The binder covers a mixed surface on the divalent-cation tolerance protein CutA from Bacillota: strands rich in acidic residues, a loop where a tyrosine sits between aspartates, and a neighboring patch of loop and helix that carries lysines. Every structure and outcome here reflects a prediction model's reading of the interface rather than an experiment.

The target sequence: MDKYIIVTTLCNKEKIANKIIDTLLEKKLVVGTQISKVHSKYCWNNELEECDEYKLEFRTKESLFSKIENEIKTIHDYDVCEISYYEIKNGSKEFLNWIDENVK

The starting design, a 90-residue minibinder that meets the target with helices 1 and 4: GSELISALQAEYNREWDETDDKLESLSNDEIVEYLAANGMQDEADAYADGVESGEGEETLQAIYRLIGRQYDRAFRQEAREIRRRLRQQQ

Folding the sequences together gives this model.
Amino acid sequence: MDKYIIVTTLCNKEKIANKIIDTLLEKKLVVGTQISKVHSKYCWNNELEECDEYKLEFRTKESLFSKIENEIKTIHDYDVCEISYYEIKNGSKEFLNWIDENVK
Amino acid sequence: GSELISALQAEYNREWDETDDKLESLSNDEIVEYLAANGMQDEADAYADGVESGEGEETLQAIYRLIGRQYDRAFRQEAREIRRRLRQQQ
Repeated sequence: MDKYIIVTTLCNKEKIANKIIDTLLEKKLVVGTQISKVHSKYCWNNELEECDEYKLEFRTKESLFSKIENEIKTIHDYDVCEISYYEIKNGSKEFLNWIDENVK
Repeated sequence: GSELISALQAEYNREWDETDDKLESLSNDEIVEYLAANGMQDEADAYADGVESGEGEETLQAIYRLIGRQYDRAFRQEAREIRRRLRQQQ
């Protein structure tokens, strides 16, 4: 049985965010996307870094993750692309059926 | 603090958007000339080869990624300098 997941990635350019979203939807690899504007702060090499980012979230199936990761990497322009997912442990029946019916 | 970083970032993103828009408006020969004039000769040669082999769109997408990466690196370096100066003022 396939698992339902939310895939996340972060980028700092709106055109890149939209290109990722449009590509994944067109190829039916994801069903719903959310864009959030976030301000990120983190430590890197003992330096505090910060920037504004677009957080992208995609609803899909775990079996599609490798294809999704490859598509994102073709578009994404960070040196290190954060691409990860969490499992949807439970969801309303209608929501999970929507995922099943609209991705490959 | 963070407002200055956000404003700086918006400036870098605007410059990248303008570069992206310009490249989209250029013919294949003009793109090659633009890349060469901007110190990106290897990319200019790769684009000319890609167009000739029918892989122009794929090659240009890779070049966009490199340009975007350059803008991101420049922004992060300048943002770090701004944060250091603000801490010295406190």

Each design mutates the incumbent, the best binder so far, and is compared with it. The first, R84H near the end of helix 4, leaves predicted binding unchanged. The arginine's salt bridge to the target's Glu47 becomes a histidine hydrogen bond to the same residue, apparently an even trade. The starting design remains the incumbent.

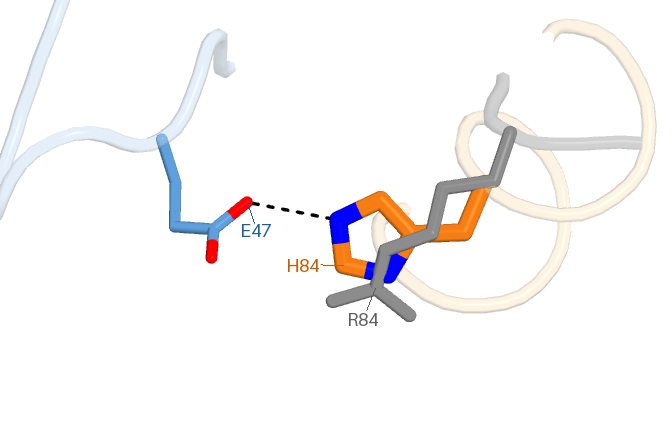
R84H beside the target's Glu47, with the old side chain gray, the new one orange and target residues blue. In every panel, a dashed line is a polar contact in that particular model; only those that persist from model to model count as bonds in the text.

Q9Y, in helix 1, is a predicted loss. The binder's Gln9 lies against the target's Cys51 and Asp52 and hydrogen-bonds to the Asp52 backbone. With tyrosine the binder cannot be placed reliably, so I can only infer that the ring suits this strand poorly. Gln9 stays.

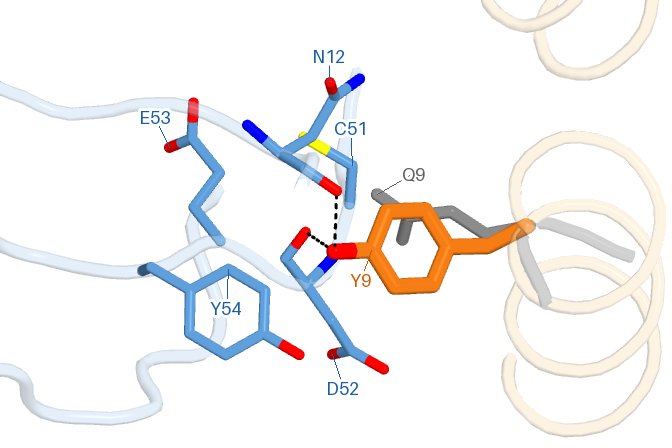
Q9Y with the target's Asn12, Cys51 and Asp52.

With D72G and F75Q together in helix 4, predicted binding is weaker. In the incumbent, Asp72 hydrogen-bonds to the target's Asn12 and touches its Tyr78, while Phe75 covers the target's Cys51. The mutant's placement is uncertain. Glycine may loosen the helix and glutamine may give up hydrophobic contact, but the effects cannot be separated.

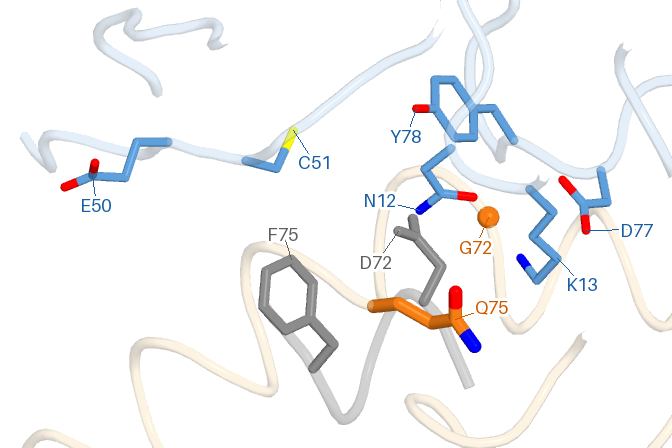
D72G and F75Q laid onto the earlier pose, near the target's Asn12, Cys51 and Tyr78.

R69Q, also in helix 4, has a neutral predicted effect and is not kept. The salt bridge to the target's Asp79 disappears, and the glutamine rests against its Asp77 instead. Either that bridge is worth little, or a new hydrogen bond from the binder's Gln61 to the target's Lys19 compensates.

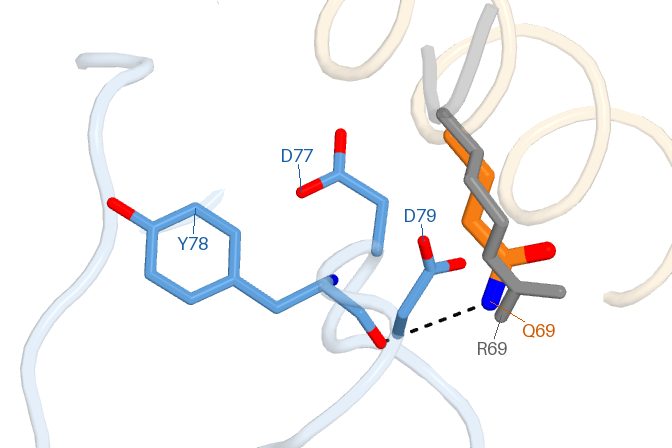
R69Q with the target's Asp77, Tyr78 and Asp79.

A design carrying E57Q, early in helix 4, is predicted to bind about as well as the incumbent. Neither side chain holds a lasting contact with the target here, which fits the result. Glu57 stays in the binder.

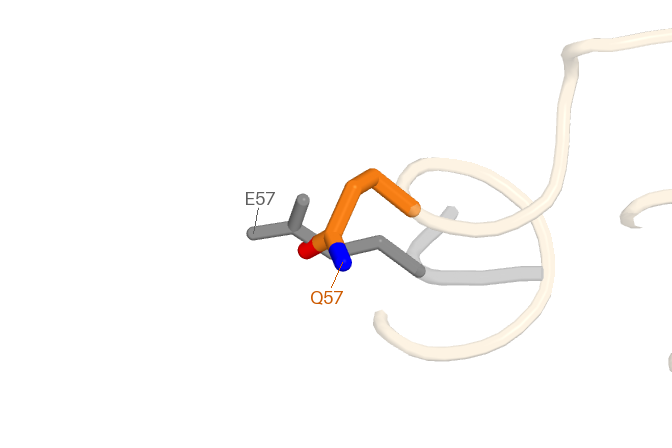
E57Q, with no target residue close enough to draw.

The predicted effect of R83F, late in helix 4, is negative. The binder's Arg83 lies along the target's Leu48 and Glu50 and pairs its charge with the latter. Phenylalanine cannot make that salt bridge, a plausible cause, though the mutant gives no dependable pose in which to check.

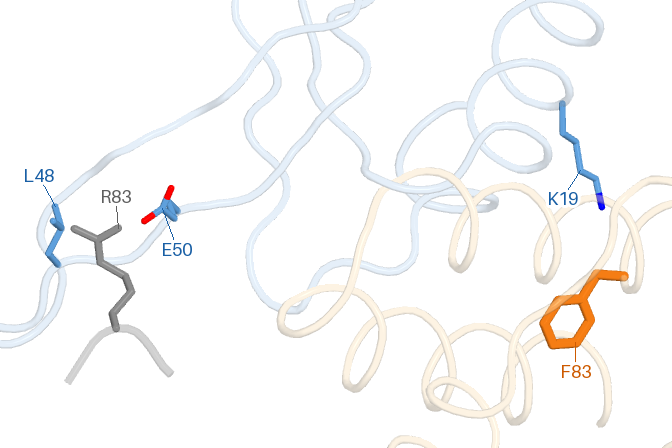
R83F laid onto the earlier pose, with the target's Leu48 and Glu50.

W16F, in helix 1, is a predicted gain. Phenylalanine sits against the target's Lys13, Lys15 and Ile16, just as tryptophan does. Nearby, the binder's Asp20 gains packing with the target's Lys15 and a salt bridge to its Lys19, while the binder's Gln9 leaves the target's Cys51. The smaller ring may let this part of the helix settle more comfortably. This design becomes the incumbent.

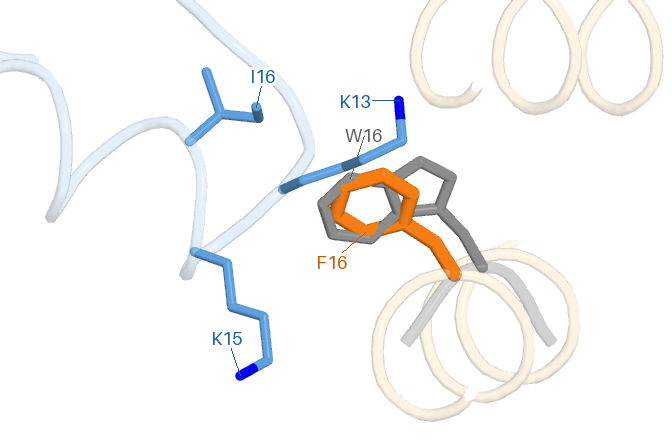
W16F against the target's Lys13, Lys15 and Ile16.

Combining R69K and D72R in helix 4 gives a design that is predicted to bind better. Lys69 touches the target's Asp77, giving up the arginine's bonds to Asp79 and the Tyr78 backbone. The binder's Arg72 still lies against Tyr78 but lacks the aspartate's hydrogen bond to the target's Asn12, and the binder's Asp20 and Arg76 lose polar contacts too. The contacts alone do not explain a gain; perhaps swapping negative charge for positive suits the acidic loop. Both mutations are carried forward.

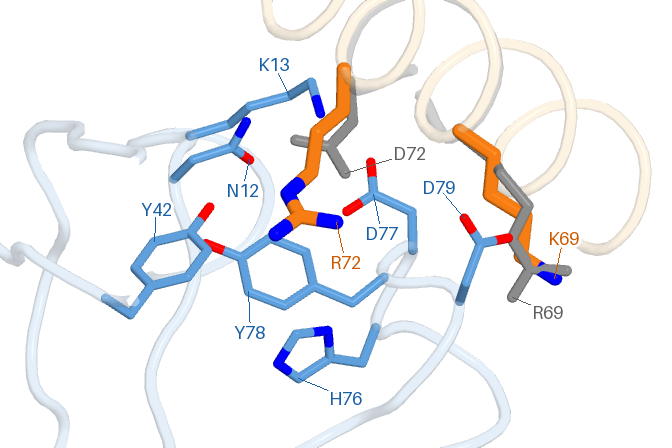
R69K and D72R with the target's Asn12, Asp77, Tyr78 and Asp79.

R72E reverses that new charge, and the result is a large predicted loss. Glutamate keeps the contact with the target's Tyr78 and restores the hydrogen bond to its Asn12, and the binder's Lys69 even gains a salt bridge to the target's Asp79. The added bonds evidently do not decide the matter. I infer that an acid is unwelcome near the loop's aspartates, and Arg72 stays.

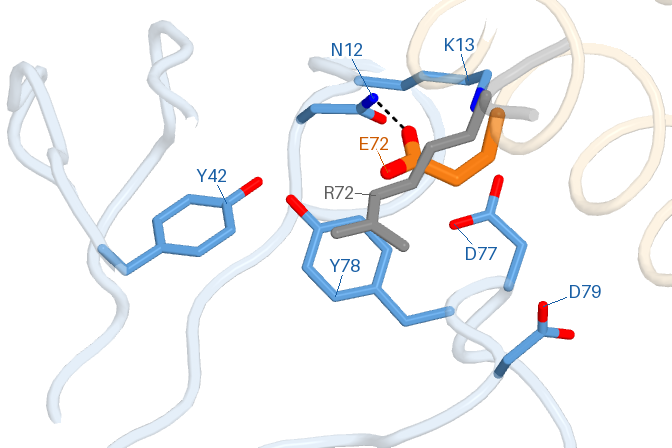
R72E among the target's Asn12, Asp77, Tyr78 and Asp79.

Back in helix 1, D20Y makes predicted binding stronger. Tyrosine gives up the salt bridge to the target's Lys15 but still rests against that side chain. Meanwhile the target's Lys19 gains a salt bridge from the binder's Glu57 and packing from its Gln61. An aromatic ring can cover a lysine's hydrocarbon stem, and may here help both helices sit against the lysine patch. This is the new incumbent.

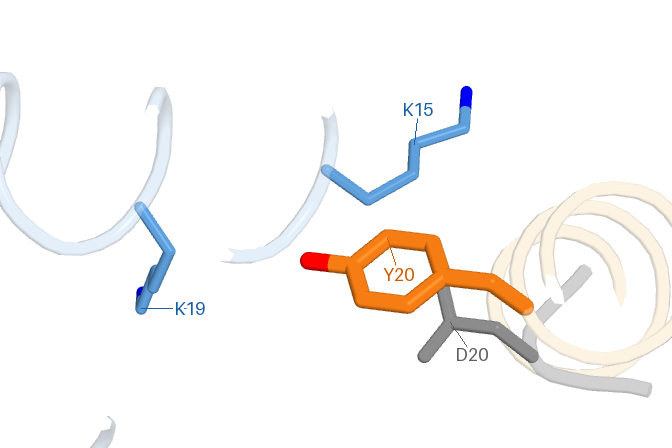
D20Y with the target's Lys15 and Lys19.

R65Q, in helix 4, makes no predicted difference and is set aside. Like arginine, glutamine hydrogen-bonds to the backbone of the target's Lys73 and His76 and lies against its Thr74 and Ile75, adding a bond to the Thr74 backbone. The site seems to need a hydrogen-bond donor more than a charge.

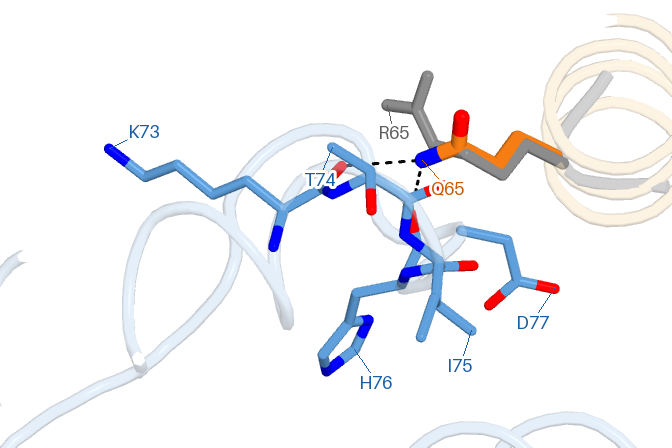
R65Q along the target's Lys73 to Asp77.

Pairing R65Q with D42A, in helix 3, also leaves predicted binding level. The glutamine repeats its backbone bonds, and binder position 42 has no persistent target contact as either residue. The bridge from the binder's Glu57 to the target's Lys19 drops out at no evident cost. Neither mutation is kept.

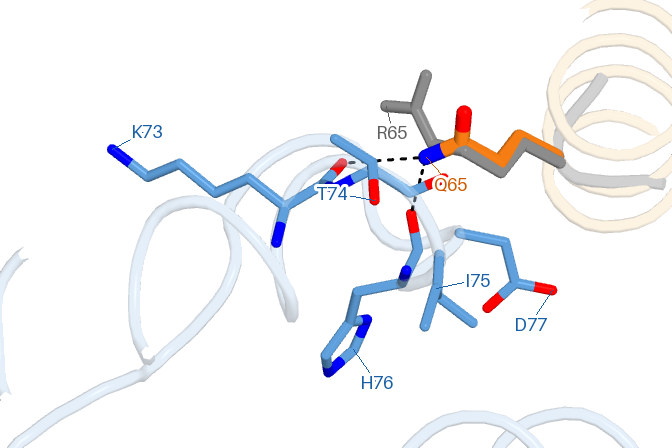
R65Q in the double mutant, with the target's Lys73 to Asp77.

The design with Y20N, in helix 1, is predicted to bind worse. Asparagine still touches the target's Lys15, but the binder's Glu57 and Gln61 let go of the target's Lys19, and Gln61 also leaves its Ile75. Since aspartate and asparagine both trail tyrosine, the ring probably matters more than removal of the charge.

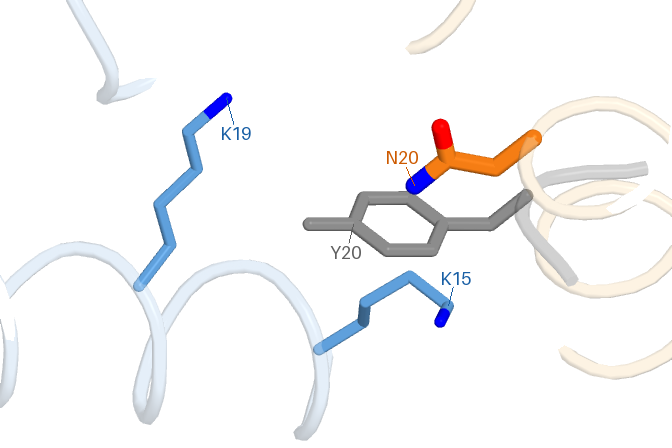
Y20N with the target's Lys15 and Lys19.

K69R restores the original helix 4 residue, with no predicted change. In place of lysine's simple contact with the target's Asp77, arginine bonds to the backbone of Asp77 and Tyr78 and bridges to Asp79, yet gains nothing by it. This points to D72R as the source of the earlier double mutant's gain. The incumbent keeps Lys69.

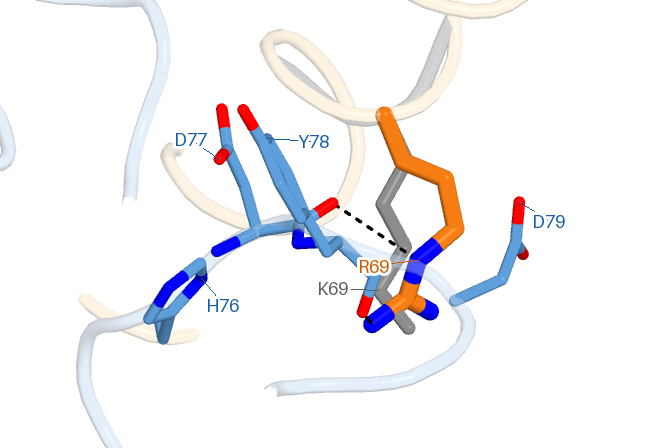
K69R with the target's His76 to Asp79.

Q9M in helix 1 and K69P in helix 4 together make predicted binding far weaker. Methionine touches the target's Cys51 but cannot make glutamine's bond to the Asp52 backbone, and the binder's Ile5 and Ser6 lose their hold on the same strand. Proline only grazes the target's Asp77 and, lacking an amide hydrogen, is likely to distort the helix. Either mutation or both could be responsible.

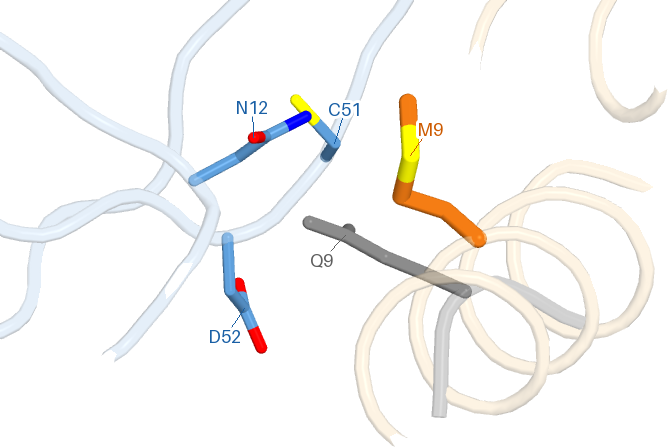
Q9M with the target's Asn12, Cys51 and Asp52.

For T59V, in helix 4, the predicted effect is neutral. Neither threonine nor valine engages the target steadily, and the binder's Glu57 again loses its bridge to the target's Lys19 without apparent penalty. The incumbent stands.

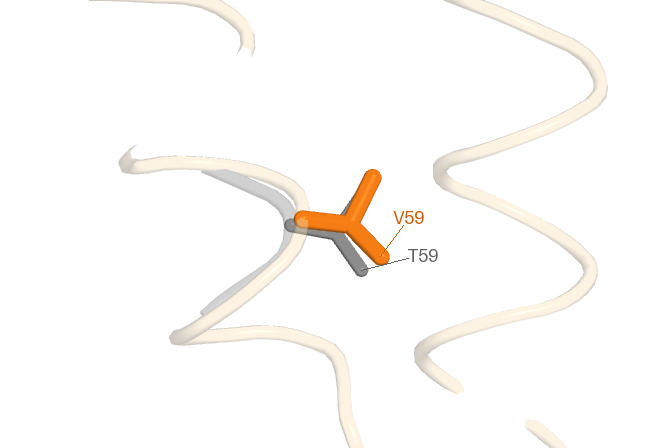
T59V, with no target residue close enough to draw.

R76W, in helix 4, has a strongly negative predicted effect. Tryptophan spreads across the target's Tyr42, Glu49, Glu50 and Cys51, but the arginine's salt bridge to Glu49 is gone, and the binder's Arg83 no longer rests against the target's Leu48. On this acidic strand, broader contact appears to be a poor substitute for a matching charge.

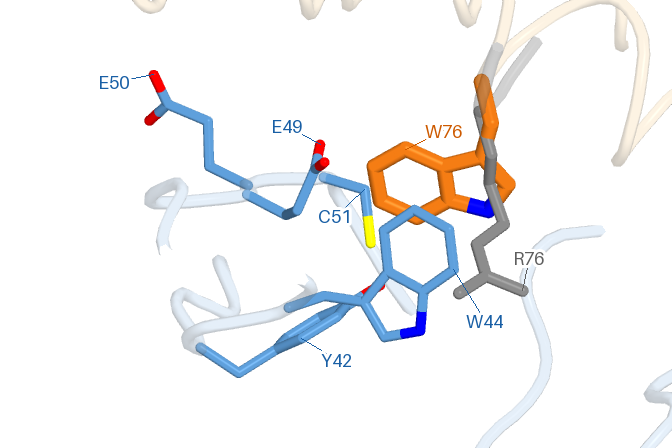
R76W with the target's Tyr42, Glu49, Glu50 and Cys51.

The best design overall carries W16F, D20Y, R69K and D72R. It is predicted to bind far better than the start, and its interface is modelled with confidence.

Its sequence: GSELISALQAEYNREFDETYDKLESLSNDEIVEYLAANGMQDEADAYADGVESGEGEETLQAIYRLIGKQYRRAFRQEAREIRRRLRQQQ

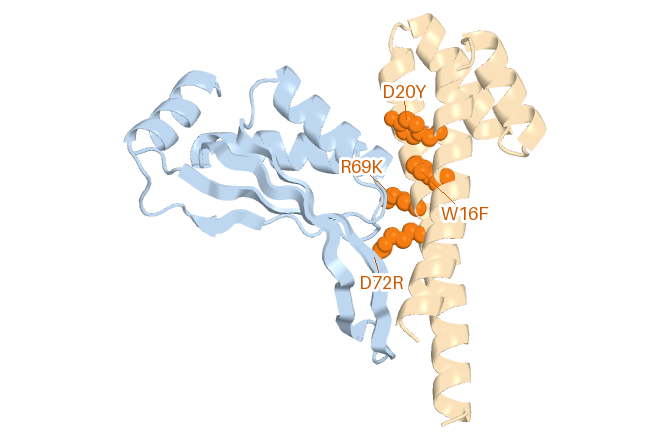
The final complex, with the target pale blue, the binder pale orange and the mutated side chains as orange spheres.

The predictions favor aromatic residues against the target's lysine patch: phenylalanine over tryptophan at binder position 16, and tyrosine over a short polar residue at 20. Facing the acidic loop and strand they favor positive charge, with arginine at binder positions 72, 76 and 83. Exposed target backbone seems best met by hydrogen-bonding side chains, glutamine at binder position 9 and arginine or glutamine at 65. Position 69 accepts arginine, lysine or glutamine, and 42, 57, 59 and 84 tolerate the mutations tried. The predictions argue against an acid at 72 and against the bulky rings tried at 9, 76 and 83. Glycine or proline within helix 4 is probably best avoided too, though that evidence comes only from double mutants.